# Nanobody variants against a Burkholderia surface-adhesin protein E-like domain-containing protein

Target sequence: MAVAASPDVQILVDAGSVTKGSRGVIYVWTKTRYASPQTATGIEYAADMTRFALDCAGARYGITGGQFLNAQGKVLRQFDEPAAELEPIPVVSNIDAVARTVCTVDSGTWRGK

Starting nanobody (both chains numbered sequentially, not by an antibody scheme): QVQLVESGGGSVQAGGSLRLSCAASGSISSLKTMAWFRQAPGKGREGVAVIFNGIKGNDAVKGRFTISQDNAKNTLYLQMNSLKPEDTAMYYCAAMRQPTMMNPLSDLPLYRYWGQGTQVTVSS

All structures and binding effects described here were computed, and none has been tested experimentally.

## Ile55Phe and Arg112Lys

The binder's Ile55 lay against target Phe68 and Arg77, and its Arg112 formed a salt bridge with target Glu87. Predicted binding was essentially unchanged, so the starting design remained the parent. Phe55 kept only Arg77, and the shorter Lys112 just reached Glu87, though a new salt bridge between binder Lys32 and target Glu81 may have compensated.

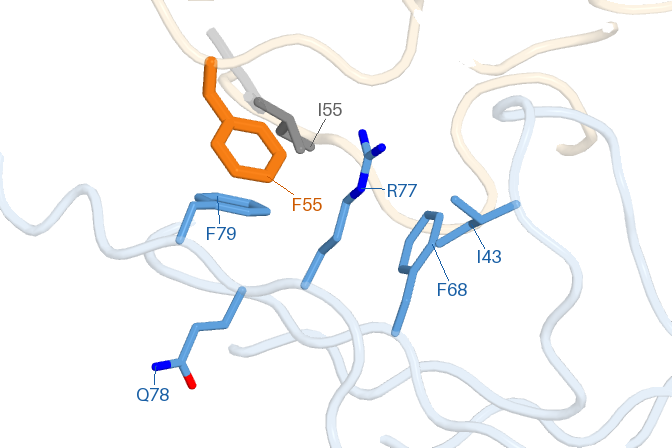
Ile55Phe near target Phe68 and Arg77, with the old side chain gray, the new one orange and target residues blue. In every panel, a dashed line is a polar contact in that particular model; the text goes by what most predictions agree on, which may be fewer bonds.

## Pro99Leu and Asn103Gln

Pro99 touched target Ile63 and Phe79, while Asn103 rested on target Tyr34 and hydrogen-bonded to it through its backbone. The pair was predicted to be harmless but was not kept. Leu99 exchanged Ile63 for Glu81, and Gln103 bonded to target Gln38 instead of Tyr34, apparently an even trade.

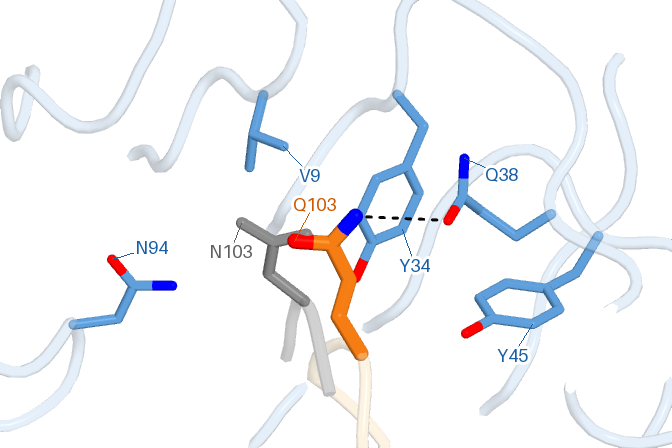
Asn103Gln beside target Tyr34 and Gln38.

## Asn58Asp and Gln98Asn

Asn58 had no lasting contact. Gln98 lay along target Tyr61, Gly62 and Ile63, hydrogen-bonding to Glu87 and the backbones of Ile63 and Glu85. The calculation rated the variant level with the parent, which stayed. Asp58 made no steady contact either, and the shorter amide of Asn98 preserved all three bonding partners.

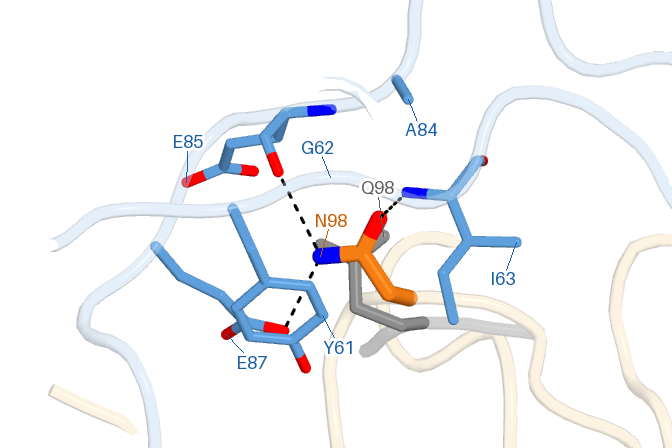
Gln98Asn among target Tyr61, Ile63, Glu85 and Glu87.

## Asn58Asp and Met101Ile

Asn58Asp was next combined with a substitution at Met101, which contacted target Asp48, Phe68 and Phe79 and made backbone hydrogen bonds to Tyr34 and Tyr45. This variant outperformed the parent in silico and replaced it. Ile101 kept those interactions and added target Gly66 and Gln67, while Asp58 only grazed the target. A snugger fit of the branched side chain is plausible, although neither substitution was tested alone.

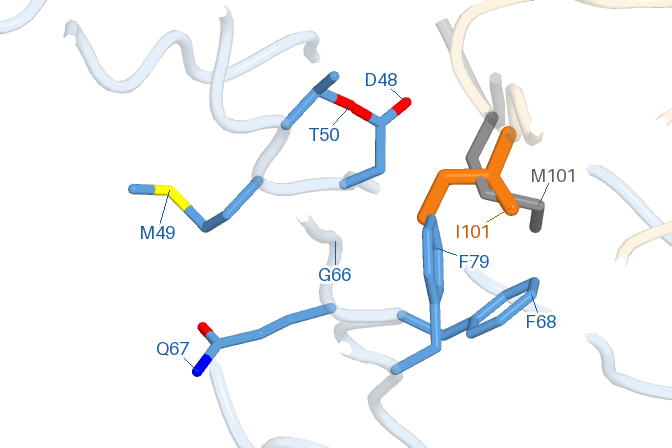
Met101Ile among target Asp48, Gly66, Gln67, Phe68 and Phe79.

## Val50Thr and Asp107Met

Val50 touched target Ala40. Asp107 sat against target Ser93 and Asn94, hydrogen-bonding to the latter's backbone and side chain. Predicted binding was much weaker, and the variant was dropped. The binder shifted, with Thr50 disengaged and Met107 brushing target Thr50 and Ile63. Methionine cannot reproduce the carboxylate's bonds, which may have helped position CDR3.

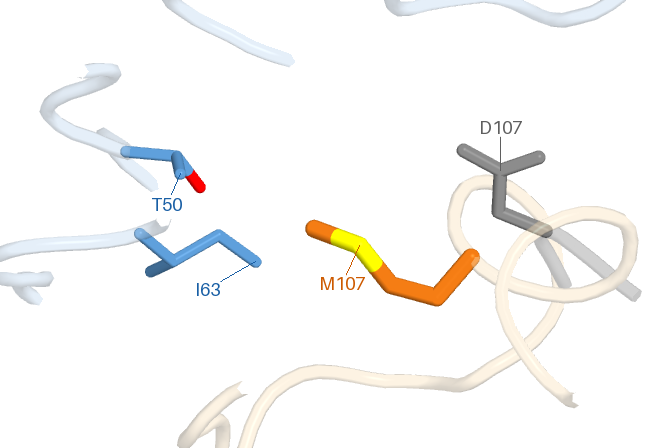
Asp107Met near target Thr50 and Ile63, with the old binder laid onto the new pose.

## Ile55Lys and Gln98Tyr

Ile55 by now only skimmed target Arg77, while Gln98 held its network around target Ile63 and Glu87. The calculation strongly disfavored the pair, which was discarded. No reliable binding geometry emerged, so explanations are speculative: tyrosine may be too bulky for its site, or lysine repelled by Arg77.

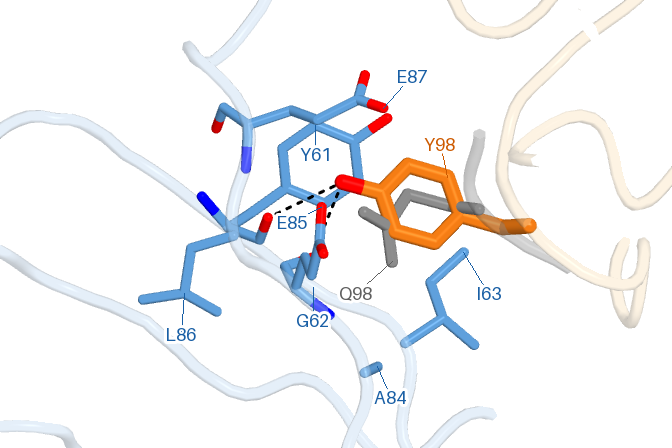
Gln98Tyr with target Tyr61, Ile63 and Glu87.

## Phe52Leu and Asn53Leu

Phe52 contacted target Thr41, Phe68 and Phe79, and Asn53 lightly touched Phe79 and Glu81. Predicted binding improved, making this the new parent. Leu52 kept Phe79 and gained a backbone hydrogen bond to Thr41, binder Lys56 regained one to target Arg77, and Leu53 had no steady partner. The smaller residue at 52 may have let CDR2 settle closer.

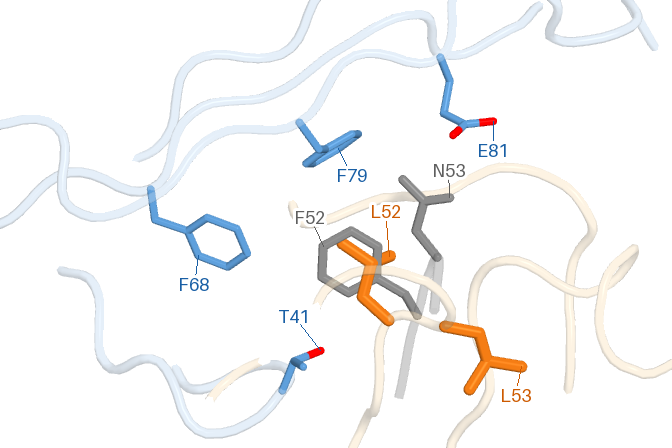
Phe52Leu and Asn53Leu near target Thr41, Phe68, Phe79 and Glu81.

## Asp59Ser and Ile101Asn

Asp59 grazed target Thr41 and Gly42, whereas Ile101 nestled among target Tyr45, Phe68, Phe79 and their neighbors. The substitutions were predicted to be very harmful and were rejected. Ser59 behaved like the aspartate, but the binder moved and Asn101 left the pocket. A polar amide probably suits those aromatic walls poorly.

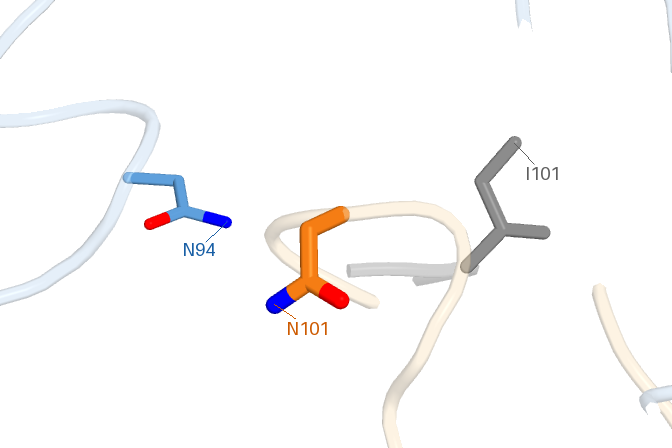
Ile101Asn near target Asn94, with the old binder laid onto the new pose.

## Lys32His and Asp107Leu

Lys32 was in marginal contact with target Glu81, and Asp107 was bonded to target Asn94. The variant underperformed in silico, leaving the parent in place. His32 rested against Glu81, but Leu107 scarcely reached Asn94. As with methionine, the lost hydrogen bonds were a likely cost.

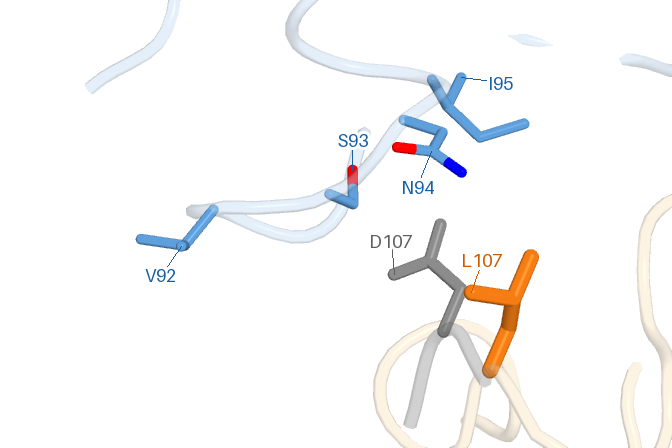
Asp107Leu beside target Ser93 and Asn94.

## Leu52Ala and Lys56Phe

Leu52 touched target Phe79 and bonded to Thr41, while the Lys56 backbone bonded to target Arg77. Predicted binding fell sharply, and neither substitution was kept. Ala52 retained only a faint contact with Thr41 and Phe56 had no steady one, suggesting that CDR2 had loosened.

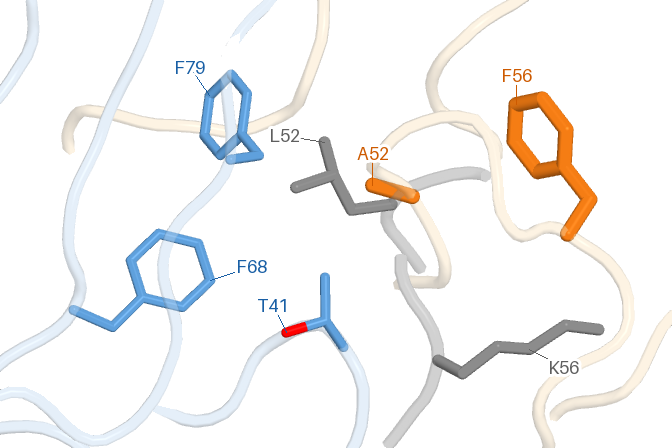
Leu52Ala and Lys56Phe near target Thr41, Phe68 and Phe79.

## Leu52Ala and Gly57Tyr

Leu52, at target Thr41 and Phe79, was again shortened, this time alongside a substitution at Gly57, which skirted Thr41 and Arg77. This variant too was heavily disfavored by the calculation and set aside. Neither new residue held the target. Alanine may be too small to support the loop, though replacing a flexible glycine could also have distorted it.

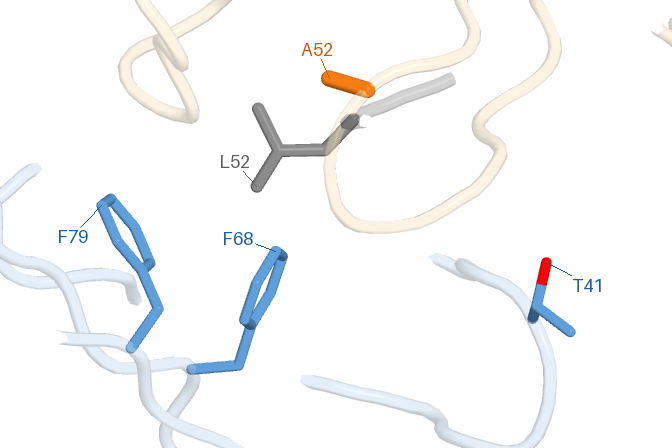
Leu52Ala near target Thr41, Phe68 and Phe79.

## Gln98Val and Pro99Leu

Gln98 bonded to target Ile63, Glu85 and Glu87, and Pro99 lay against Ile63, Phe79 and Glu81. Predicted binding hardly moved, and the parent was retained. Val98 lost the hydrogen bonds but still touched Tyr61, Ile63 and Glu87, while Leu99 kept Phe79 and Glu81. Fit may matter more than polarity at 98, although new contacts from binder Val50 could have masked a loss.

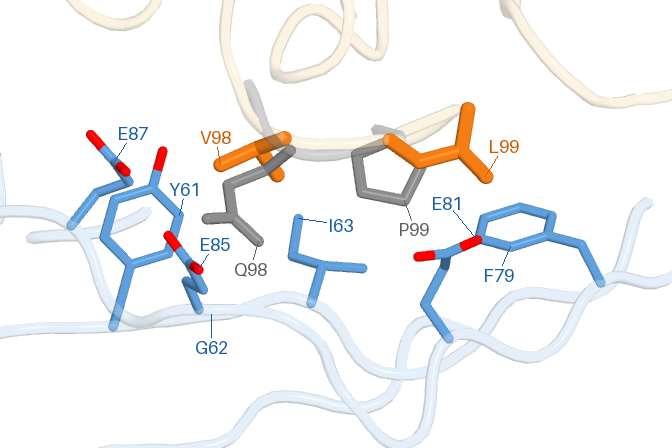
Gln98Val and Pro99Leu with target Tyr61, Ile63, Phe79, Glu81 and Glu87.

## Ile51Trp and Ile55Val

Ile51 brushed target Thr41, and Ile55 leaned on target Phe79. The pair was predicted to be neutral and was not adopted. Trp51 found no stable partner, while Val55 touched both Phe68 and Phe79, so a smaller hydrophobic residue seemed sufficient there.

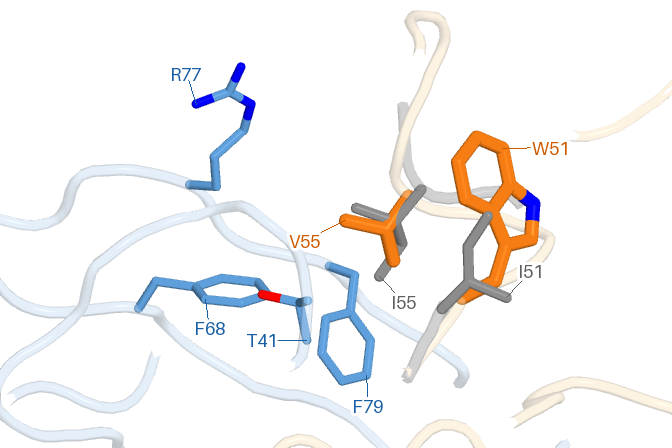
Ile55Val and Ile51Trp near target Thr41, Phe68 and Phe79.

## Gly57Tyr and Arg112Glu

Gly57 lay at the edge of target Thr41 and Arg77, and Arg112 paired with target Glu87. The variant badly underperformed in silico and was abandoned. Its binding geometry could not be placed with confidence. Glu112 would face a like charge, but Gly57Tyr had already accompanied one large loss, so either could be responsible.

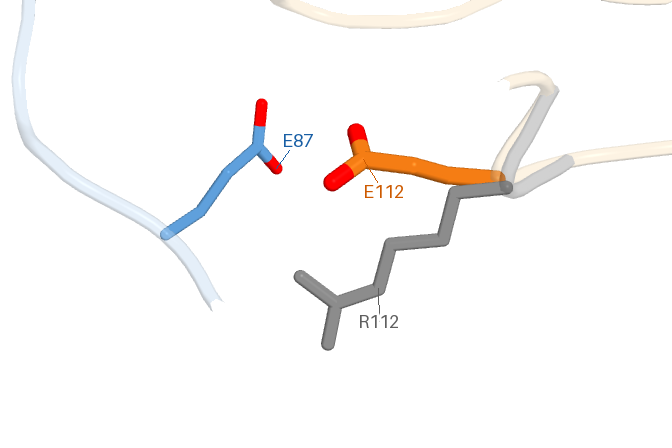
Arg112Glu near target Glu87, with the variant laid onto the earlier design's pose.

## Leu52Lys and Ile101Leu

Leu52 and Ile101 both contacted target Phe79, with Ile101 also reaching Tyr45, Asp48 and Gly66 through Phe68. Predicted binding was greatly reduced, so the parent stood. In a shifted complex, Lys52 grazed Phe79 and Leu101 held only Phe68. A charge beside the aromatic patch, leucine's different branching, or both may have displaced the binder.

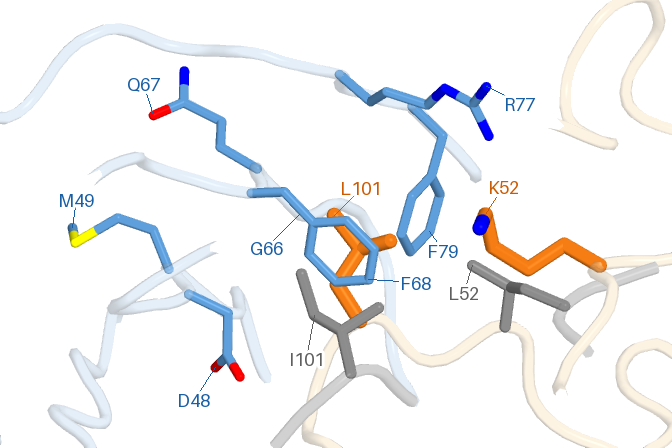
Ile101Leu and Leu52Lys near target Asp48, Phe68 and Phe79.

## Asp59Tyr and Leu110Ile

Asp59 lightly touched target Thr41 and Gly42, and Leu110 rested on target Ile95. The calculation favored this variant, and it became the parent. Tyr59 just reached Gly42 and Ile110 stayed on Ile95, which does little to explain the gain. Elsewhere, binder Val50 bonded backbone to backbone with target Thr41, and binder Asn103 bonded to target Asn94 as Asp107 lost its bond to that side chain.

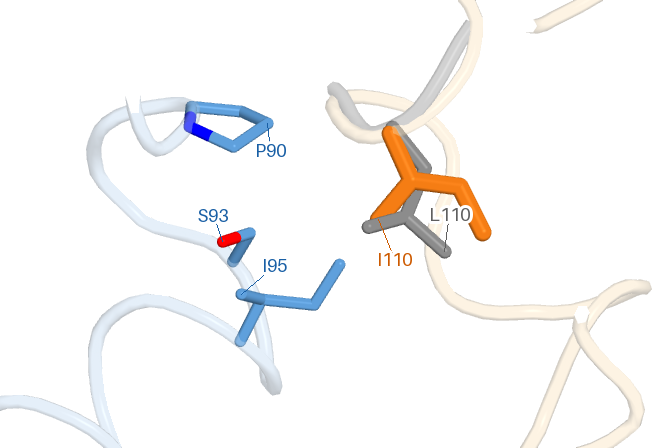
Leu110Ile beside target Pro90, Ser93 and Ile95.

## Pro104Leu and Pro109Phe

Pro104 skimmed target Tyr45, and Pro109 sat on target Val92. Predicted binding was far weaker, and both prolines were kept. Phe109 added target Ser93 and Leu104 touched little, while binder Ile101 and Asn103 lost packing against target Tyr45 and Tyr34, respectively. One or both rigid rings probably helped shape CDR3.

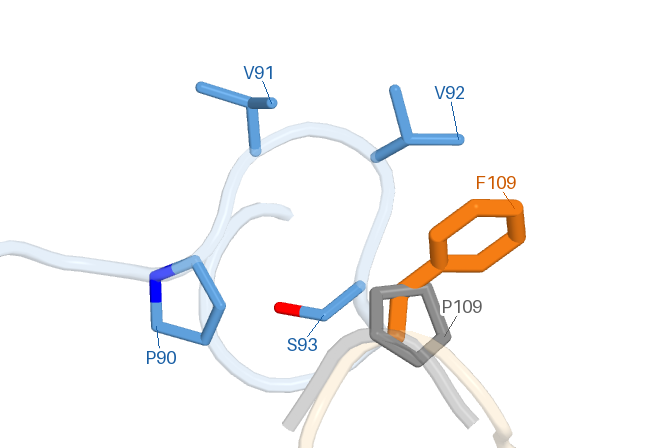
Pro109Phe beside target Val92 and Ser93.

## Ile101Phe and Asn103Met

Ile101 occupied the aromatic pocket, and Asn103 bonded to target Tyr34 and Asn94. The pair was predicted to be harmful and was not carried forward. Phe101 stayed in the pocket but lost its backbone bonds to target Tyr34 and Tyr45. Met103 gained target Val9 and Ile11 but gave up the Asn94 bond. The added hydrophobic bulk apparently did not repay those losses.

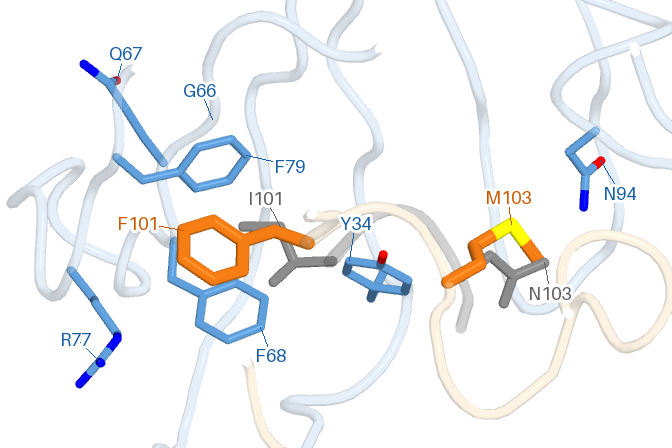
Ile101Phe and Asn103Met with target Tyr34, Phe68, Phe79 and Asn94.

## The resulting design and the target's preferences

The best design carried Phe52Leu, Asn53Leu, Asn58Asp, Asp59Tyr, Met101Ile and Leu110Ile. It far outperformed the starting nanobody in silico, with a confidently modeled interface.

Final sequence: QVQLVESGGGSVQAGGSLRLSCAASGSISSLKTMAWFRQAPGKGREGVAVILLGIKGDYAVKGRFTISQDNAKNTLYLQMNSLKPEDTAMYYCAAMRQPTIMNPLSDLPIYRYWGQGTQVTVSS

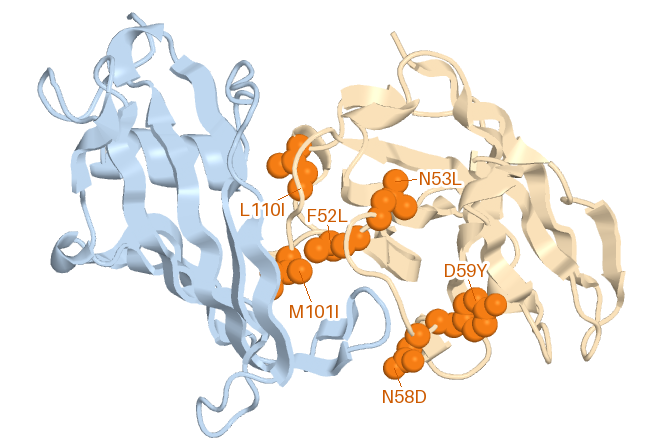
The final complex, with the target pale blue, the binder pale orange and side chains that differ from the start as orange spheres.

Because substitutions came in pairs, preferences at single positions are inferences. The predictions favor an interface carried by CDR3, with isoleucine at binder position 101 against target Tyr45, Phe68 and Phe79 and its backbone bonded to Tyr34 and Tyr45. They favor small polar residues at binder 103 and 107 near target Asn94, an aliphatic residue at 110 on target Ile95, and a positive charge at 112 opposite target Glu87. Binder position 98 accepts glutamine, asparagine or valine beside target Ile63. In CDR2, the calculations favor leucine at 52 and backbone bonds to target Thr41, while 55 tolerates several hydrophobic residues.

The predictions argue against alanine or lysine at binder 52, tyrosine at 57 or 98, asparagine, leucine or phenylalanine at 101, hydrophobic residues at 107, glutamate at 112, and replacing Pro104 and Pro109 together.